Computed effects of sequential edits to a 67-residue minibinder against an antibiotic biosynthesis monooxygenase

The most distinctive feature of the target site is an exposed tyrosine near the end of a strand, in the run Ile-Glu-Tyr-Phe. It offers an aromatic face and a strand backbone with hydrogen-bonding groups still free. The target is an antibiotic biosynthesis monooxygenase from Pseudomonadota, and the sequence may be one domain of it. Structures and outcomes alike were computed, not measured: each variant was judged by how a structure prediction model rated its interface. Whether any of these designs binds is unknown.

Target sequence: MIEGLGFCVLYRARVHPDKESKYVAAWSRLTLRLRAERGALGSRLHRGGDGLWYAYAQWPSEEARAAAFRLPSVDPAAEAEVVDSIIEYFPEIHLDPVEDHLVPITSPLTM

Starting minibinder: DDEDSALSEEELRSLVFRAFFGGGFRDLRRYLRENGIHLSDEEYREARRVLRRNPRAFIEILREAAR

Predicted structure:
């Protein structure tokens, strides 16, 4: 396990084609609030080439995520928008990072 | 039952969000009880079965149980 990445989880969902913009906006609002107010380590949302949406997220630990969601929602309206956008939810996948050689995205000017 | 303690539509969806993204699948039945939703073993099995492939049906089960 690579230290500092904590609990790594991958969420998978099929999103209604007419609600993708709302899904992205609501997800962004939630992940920023969870980072600011609930100890989350952030997320990256992806539209998969297979048509599903994938959200990679990090928390300090699985217990930290559980504790965060025992507290009042940071944005109940955004949570409702996320849920209303989902046609089908797939089981989350817990990831144990073994190697990490990603280059951080620090400037969009580099190709 | 039309009790005033019934969950709002927003609260039901927030509960579903926590089941999807907050790890509530492991504690789902406890989360439901803590929010006043008491399911029989059969109802819970059906709710869990539909949650992933038919979130609307899951919400309907919760709505009916919360009445």
């Amino acid at each position: 396990m690579i230290e500092g990445l904590g609990f790594c989880v991958l969420y998978r969902a099929r999103v209604h084609p007419d609600k993708e913009s709302k899904y992205v906006a609501a997800w962004s609002r939630l992940t920023l609030r969870l980072r600011a107010e609930r100890g989350a380590l952030g997320s990256r949302l992806h539209r998969g080439g297979d048509g599903l949406w994938y959200a990679y997220a990090q928390w300090p630990s699985e217990e930290a995520r559980a504790a965060a969601f025992r507290l009042p929602s940071v944005d109940p309206a955004a949570e409702a928008e996320v849920v209303d956008s989902i046609i089908e939810y797939f089981p989350e996948i817990h990831l144990d990072p073994v190697e990490d050689h990603l280059v951080p995205i620090t400037s969009p000017l580099t190709m | 039952d039309d009790e005033d303690s019934a969950l709002s539509e927003e609260e039901l969806r927030s509960l579903v969000f926590r089941a999807f993204f907050g790890g509530g699948f492991r504690d789902l039945r406890r989360y439901l009880r803590e929010n006043g939703i008491h399911l029989s073993d059969e109802e819970y099995r059906e709710a869990r079965r539909v949650l992933r492939r038919n979130p609307r049906a899951f919400i309907e089960i919760l709505r009916e149980a919360a009445r």

The tyrosine is target Tyr89. Beside it lie target Ile86 to Glu92, a helix running from Pro76 to Asp84, and a patch around Arg65, Phe69 and Arg70. In the starting model, binder helix 1 lay along the target helix, with Phe17, Phe20 and Phe21 facing nonpolar side chains. Binder Arg52 and Arg53, in helix 3, approached the strand, and Pro55 and Arg56 opened helix 4 nearby. In each trial below, the parent sequence is the best design found up to that point.

Trial 1 made the edits Ser14→Pro/Phe20→Leu/Arg26→Ala. The variant came out behind in the prediction, and the parent sequence was kept. Ser14, in helix 1, had hydrogen-bonded to target Glu79, and Pro14 hardly reached it. Leu20 kept its backbone hydrogen bond to target Tyr89 but lost contact with Ile86, and Ala26, in the loop, gave up a salt bridge with target Glu62. The loss of polar partners probably contributed, though the three edits cannot be separated.

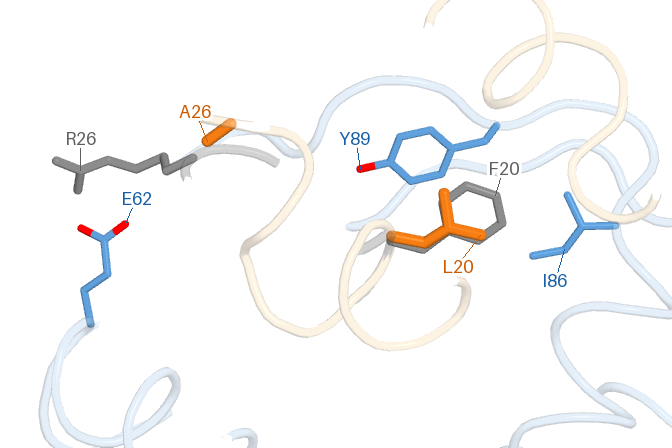
Phe20→Leu and Arg26→Ala, with the old side chains in gray, the new ones in orange and target residues Glu62, Ile86 and Tyr89 in blue. The close-ups each come from a single predicted structure, whose polar contacts are dashed; the description keeps to bonds found in a majority of the models.

Trial 2 made the single edit Phe21→Met, near the end of helix 1. It came out ahead in the prediction and became the parent sequence. Phe21 had packed on target Tyr11, Trp27, Val82, Ile86 and Tyr89. Met21 kept Tyr11 and Trp27, added Phe69, and hydrogen-bonded through its backbone to Arg65 as well as Tyr11. A slimmer, flexible side chain may suit this pocket better than a rigid ring.

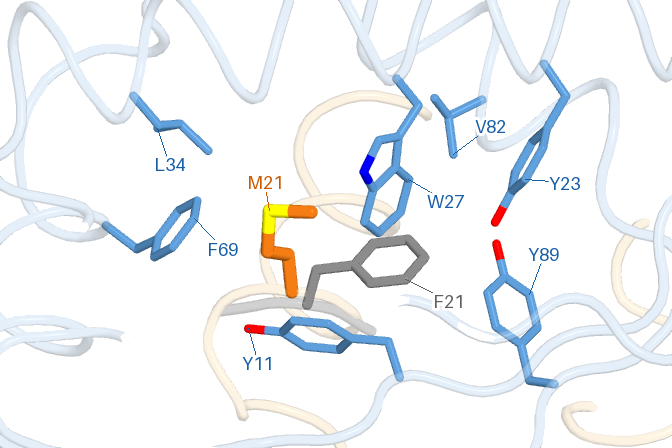
Phe21→Met, drawn with target residues Tyr11, Tyr23, Trp27, Leu34, Phe69, Val82 and Tyr89.

Trial 3 combined Phe25→Val/Arg26→Lys/Arg52→Tyr. The variant scored above the parent sequence in the prediction, and all three edits were carried forward. In the loop, Val25 lost the packing of Phe25 on target Tyr89, while Lys26 exchanged a salt bridge with target Glu92 for one with Glu62. In helix 3, Arg52 had paired with target Glu88; Tyr52 gave that up, kept the backbone pairing with Tyr89, and packed on Tyr89, Phe90 and Pro91. An aromatic ring plausibly suits that surface, but the gain belongs to the set.

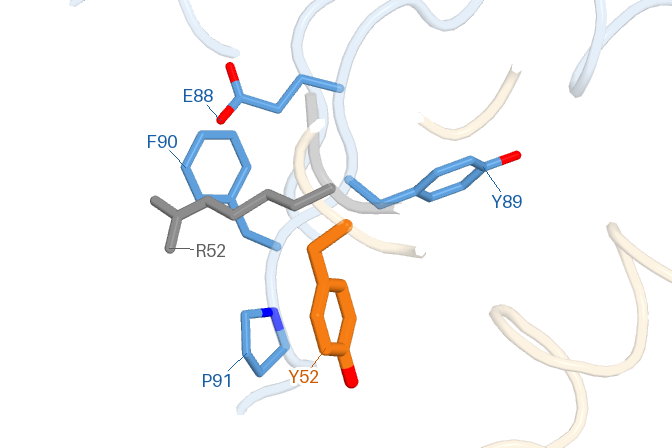
Arg52→Tyr, drawn with target residues Glu88, Tyr89, Phe90 and Pro91.

Trial 4 tested Ser14→Glu/Tyr52→Phe/Ile59→Val. It fell far behind in the prediction, so the parent sequence stood. Ser14 had packed on target Pro76 and hydrogen-bonded to Glu79. Glu14 turned to the backbone of target Ser73 and left its negative charge near that of Glu79, a likely penalty. Phe52 kept every contact of Tyr52, and residue 59, in helix 4, had scarcely met the target before or after. The trial does not show how the loss divides among the edits.

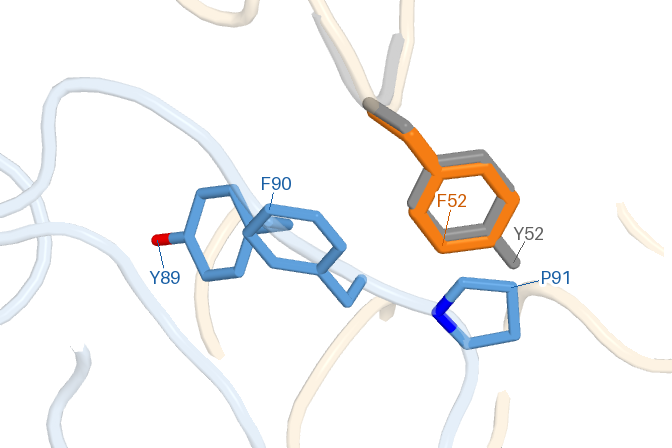
Tyr52→Phe, drawn with target residues Tyr89, Phe90 and Pro91.

Trial 5 changed the same helix 3 position alone, Tyr52→Leu. The variant scored far below the parent sequence in the prediction and was not adopted. Leu52 preserved the backbone pairing with target Tyr89 and still packed on Tyr89 and Pro91, but lost Phe90. Elsewhere, a salt bridge from binder Arg18 to target Glu79 disappeared. The likeliest reason is the loss of the flat aromatic ring, which leucine cannot replace.

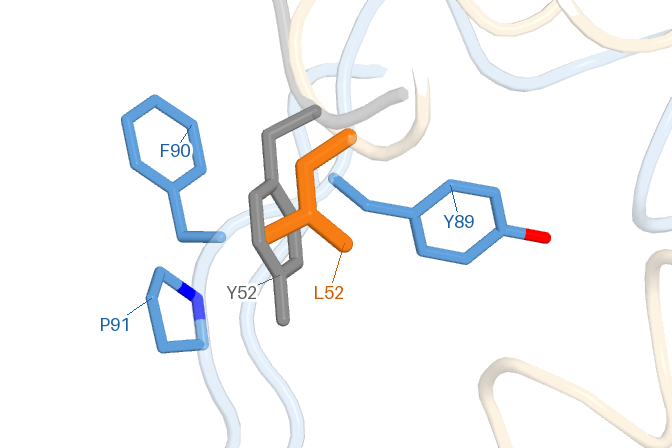
Tyr52→Leu, drawn with target residues Tyr89, Phe90 and Pro91.

Trial 6 made the edit Glu10→Ile, at the outer part of helix 1. It drew level with the parent sequence in the prediction, which was no reason to replace it. Glu10 had packed on target Pro76 and Ala77, and Ile10 kept only Pro76. These are small, nonpolar neighbors, so the charge of Glu10 probably had little to pair with.

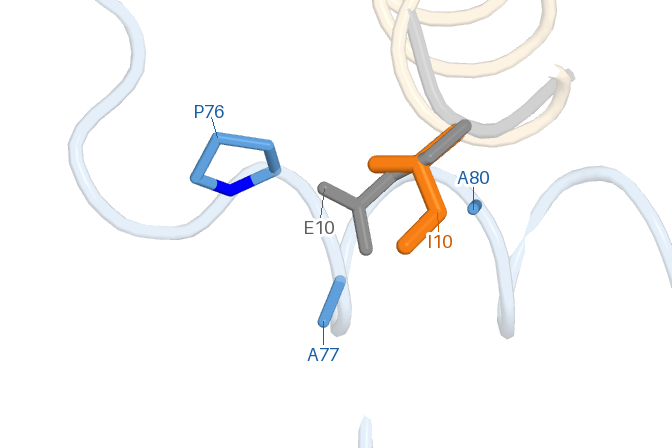
Glu10→Ile, drawn with target residues Pro76, Ala77 and Ala80.

Trial 7 made the edit Lys26→His, in the loop after helix 1. The prediction put it on a par with the parent sequence, and Lys26 was retained. The salt bridge from Lys26 to target Glu62 gave way to a hydrogen bond and packing on target Glu92. One acidic partner replaced another, which may explain the even result.

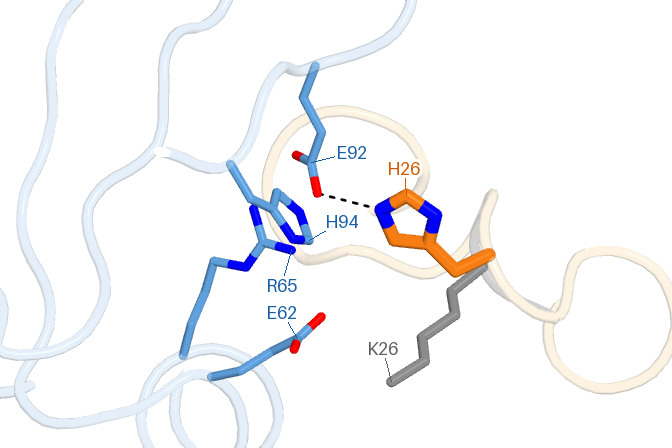
Lys26→His, drawn with target residues Glu62, Arg65, Glu92 and His94.

Trial 8 returned to position 10 with Glu10→Gln. Again the prediction showed no real difference, and the parent sequence was unchanged. Gln10 is nearly the same size as glutamate but uncharged, and it packed on the same target residues, Pro76 and Ala77. As with isoleucine, removing the charge seemed to cost nothing.

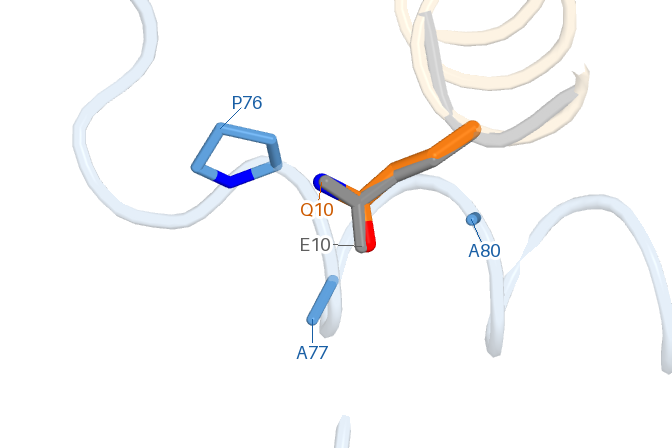
Glu10→Gln, drawn with target residues Pro76, Ala77 and Ala80.

Trial 9 made the edit Leu51→Lys, in helix 3. It scored far below the parent sequence in the prediction and was set aside. Leu51 had only grazed target Tyr89, and Lys51 had no steady target contact. Binder Glu10 and Gly22 gained hydrogen bonds to the target, while Met21 lost its backbone bond to target Arg65. These changes do not account for so large a drop; one possibility is that a charged side chain disturbed the binder's own packing.

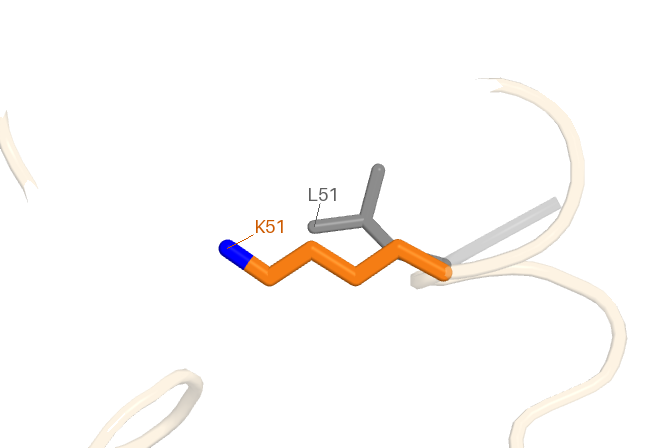
Leu51→Lys, with no target residue close enough to be drawn.

Trial 10 made the edit Gly24→Phe, in the loop after helix 1. The variant came out ahead in the prediction and became the parent sequence. Gly24 had no side chain to offer and no steady contact, whereas Phe24 packed on target Ala66, Phe69 and Arg70. Binder Arg18 lost hydrogen bonds to the backbone of target Phe69 and Leu71, and Val16 lost Val83. The new aromatic surface probably outweighed those losses.

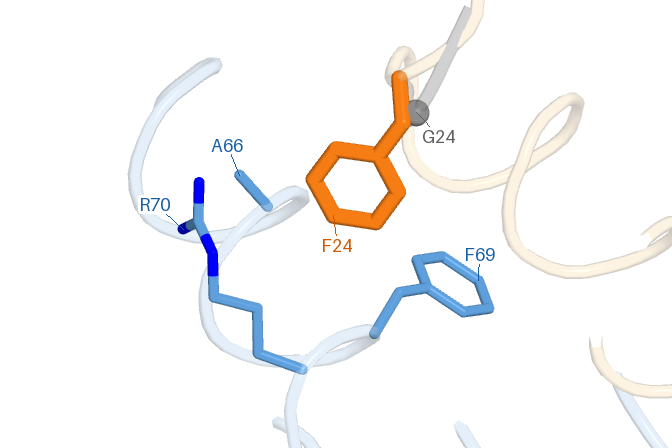
Gly24→Phe, drawn with target residues Ala66, Phe69 and Arg70.

Trial 11 combined Phe17→Asn/Phe20→Trp/Phe24→Tyr. It scored about even with the parent sequence in the prediction, and none of the edits was kept. In helix 1, Asn17 lost target Leu30 and Val82 but gained a hydrogen bond to Glu79, while Trp20 widened its contact from Tyr89 to Val83 and Ile86. Tyr24 lost packing on Arg70 but hydrogen-bonded to it and to the backbone of Ala66. Gains and losses may have offset one another, so the separate effects remain hidden.

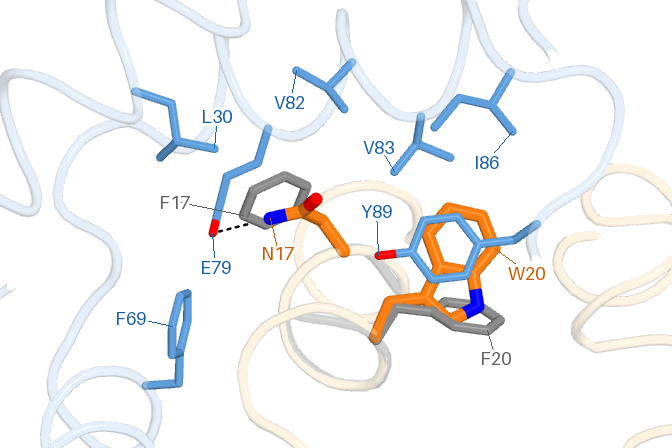
Phe17→Asn and Phe20→Trp, drawn with target residues Leu30, Phe69, Glu79, Val82, Val83, Ile86 and Tyr89.

Trial 12 combined Arg13→Lys/Met21→Gln/Tyr52→Phe. The prediction again gave a near tie, and the parent sequence remained. Lys13 kept the packing of Arg13 on target Ala80 and Val83 and added a salt bridge with Asp84. Gln21 and Phe52 reproduced the contacts of the residues they replaced. Each new side chain resembles the old one in size, a plausible reason for so little change.

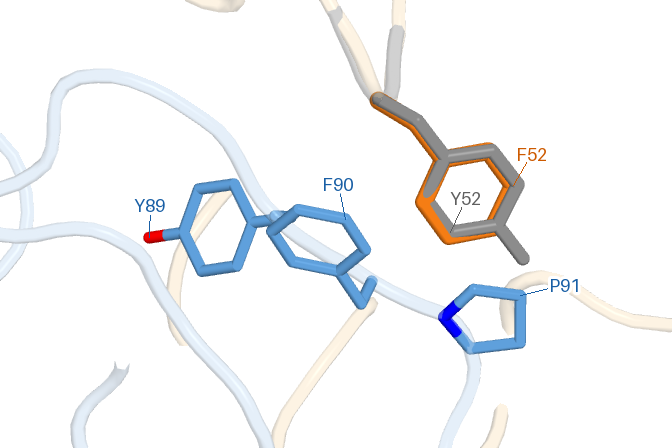
Tyr52→Phe, drawn with target residues Tyr89, Phe90 and Pro91.

Trial 13 put three edits into helix 1: Glu10→Asp/Phe20→Lys/Gly22→Ser. The variant came out far behind in the prediction, and the parent sequence stood. The shorter Asp10 moved from target Pro76 and Ala77 to Ala80. Lys20 still packed on Tyr89, and Ser22 gained a backbone hydrogen bond to Arg65 and packing on Phe69. Placing a charged chain where a phenylalanine had met an aromatic residue may have hurt, but the edits were not tested apart.

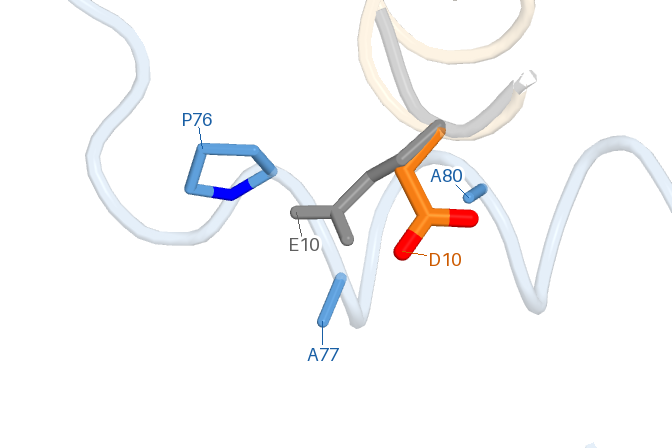
Glu10→Asp, drawn with target residues Pro76, Ala77 and Ala80.

Trial 14 combined Arg18→Leu/Arg53→Tyr/Pro55→His. It scored far below the parent sequence in the prediction and was not carried forward. Leu18, in helix 1, kept target Phe69 but lost Glu79, which an uncharged side chain cannot pair with. Tyr53 touched the target as lightly as Arg53 had. At the start of helix 4, His55 left Ile87 and Glu88 for Val83 and Ile86, keeping Tyr89. The share of each edit is unknown.

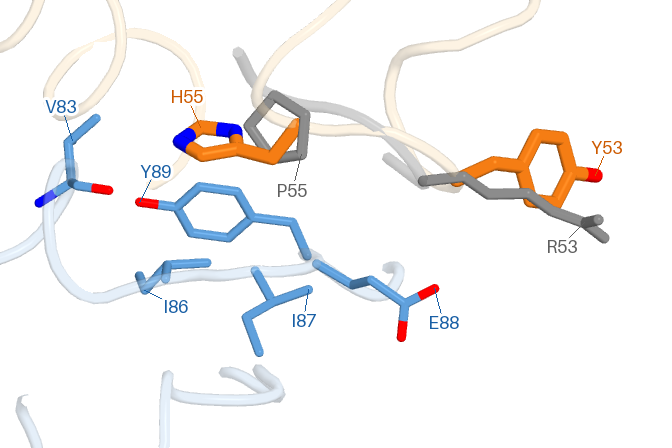
Pro55→His and Arg53→Tyr, drawn with target residues Val83, Ile86, Ile87, Glu88 and Tyr89.

Trial 15 made the edit Phe20→Ile in helix 1. It was predicted to be about as good as the parent sequence, which was kept. Ile20 still packed on target Tyr89, as Phe20 had. Binder Arg13 gained a salt bridge with target Asp84, while Ser14 lost Pro76 and Pro55 lost Ile87 and Glu88. Nonpolar bulk seems to be enough here, without a ring.

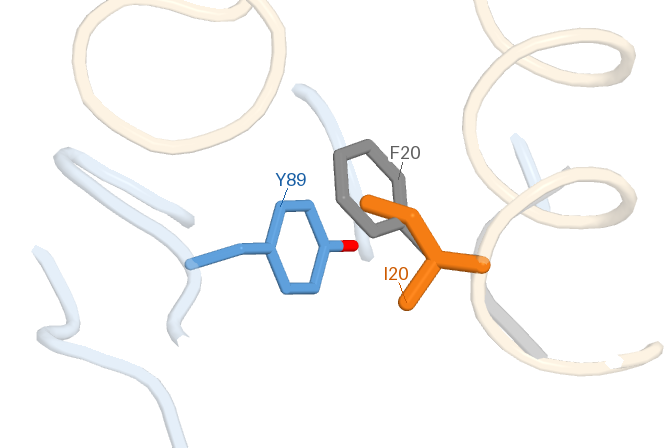
Phe20→Ile, drawn with target residue Tyr89.

Trial 16 made the edit Val25→Tyr in the loop. The variant came out behind in the prediction, leaving the parent sequence in place. Val25 had no steady target contact, whereas Tyr25 packed on target Glu92 and hydrogen-bonded to it. Arg13 and Arg18 also gained polar contacts, and only the packing of Ser14 on Pro76 was lost. The contacts do not explain the result.

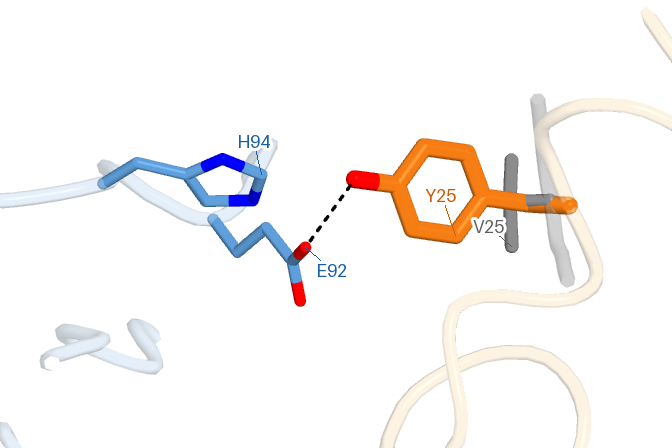
Val25→Tyr, drawn with target residues Glu92 and His94.

Trial 17 made the edit Arg13→Tyr in helix 1. It matched the parent sequence in the prediction and did not replace it. Tyr13 kept the packing on target Ala80 and Val83 and added Asp84. The position probably accepts varied side chains long enough to cover this part of the target helix.

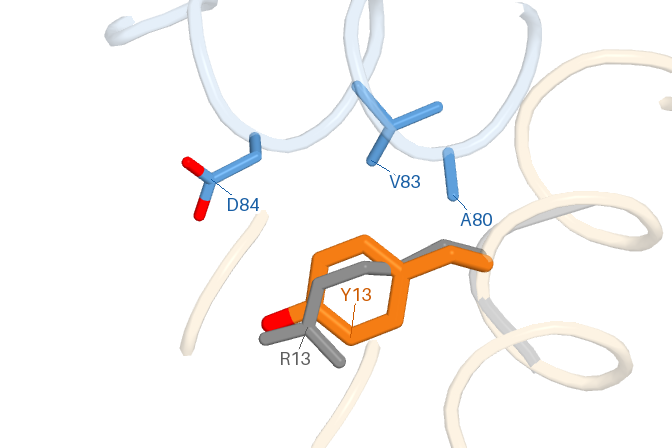
Arg13→Tyr, drawn with target residues Ala80, Val83 and Asp84.

The best design overall was therefore the variant from trial 10, which carries Phe21→Met/Gly24→Phe/Phe25→Val/Arg26→Lys/Arg52→Tyr. It scored far above the starting design in the prediction, with a confidently modelled interface.

Best sequence: DDEDSALSEEELRSLVFRAFMGGFVKDLRRYLRENGIHLSDEEYREARRVLYRNPRAFIEILREAAR

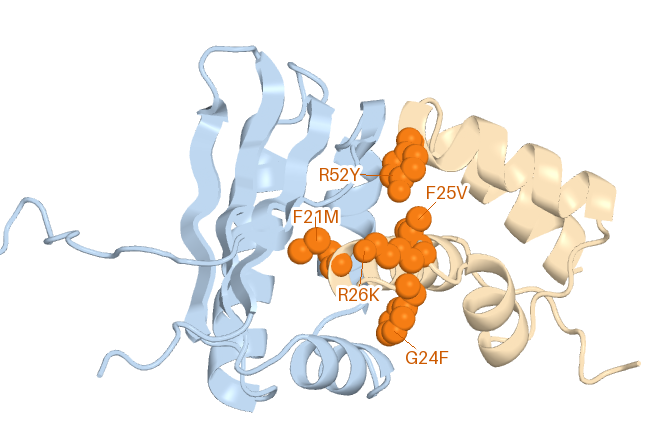
The whole complex, with the target in pale blue, the binder in pale orange and the side chains that differ from the start as orange spheres.

Taken together, the predictions favor a binder that sets an aromatic side chain at position 52 against target Tyr89, Phe90 and Pro91. Leucine there was heavily penalized, while phenylalanine held level in one combination and fell far behind in another, so the tyrosine hydroxyl is not clearly needed. They also favor an aromatic residue at position 24, over target Ala66 and Phe69, and a slim, flexible one at position 21, beside Tyr11 and Phe69. Position 20 accepted isoleucine on its own and tryptophan in combination; lysine appeared only in a poor combination. Positions 10 and 13 were tolerant of most changes, and position 26 took lysine or histidine, each with an acidic partner. The predictions advise against a lysine at position 51 and a tyrosine at position 25, even though the latter gained contacts. With less certainty, because the edits came together, they advise against proline or glutamate at position 14, where serine can hydrogen-bond to target Glu79, and against replacing Arg18 and Pro55.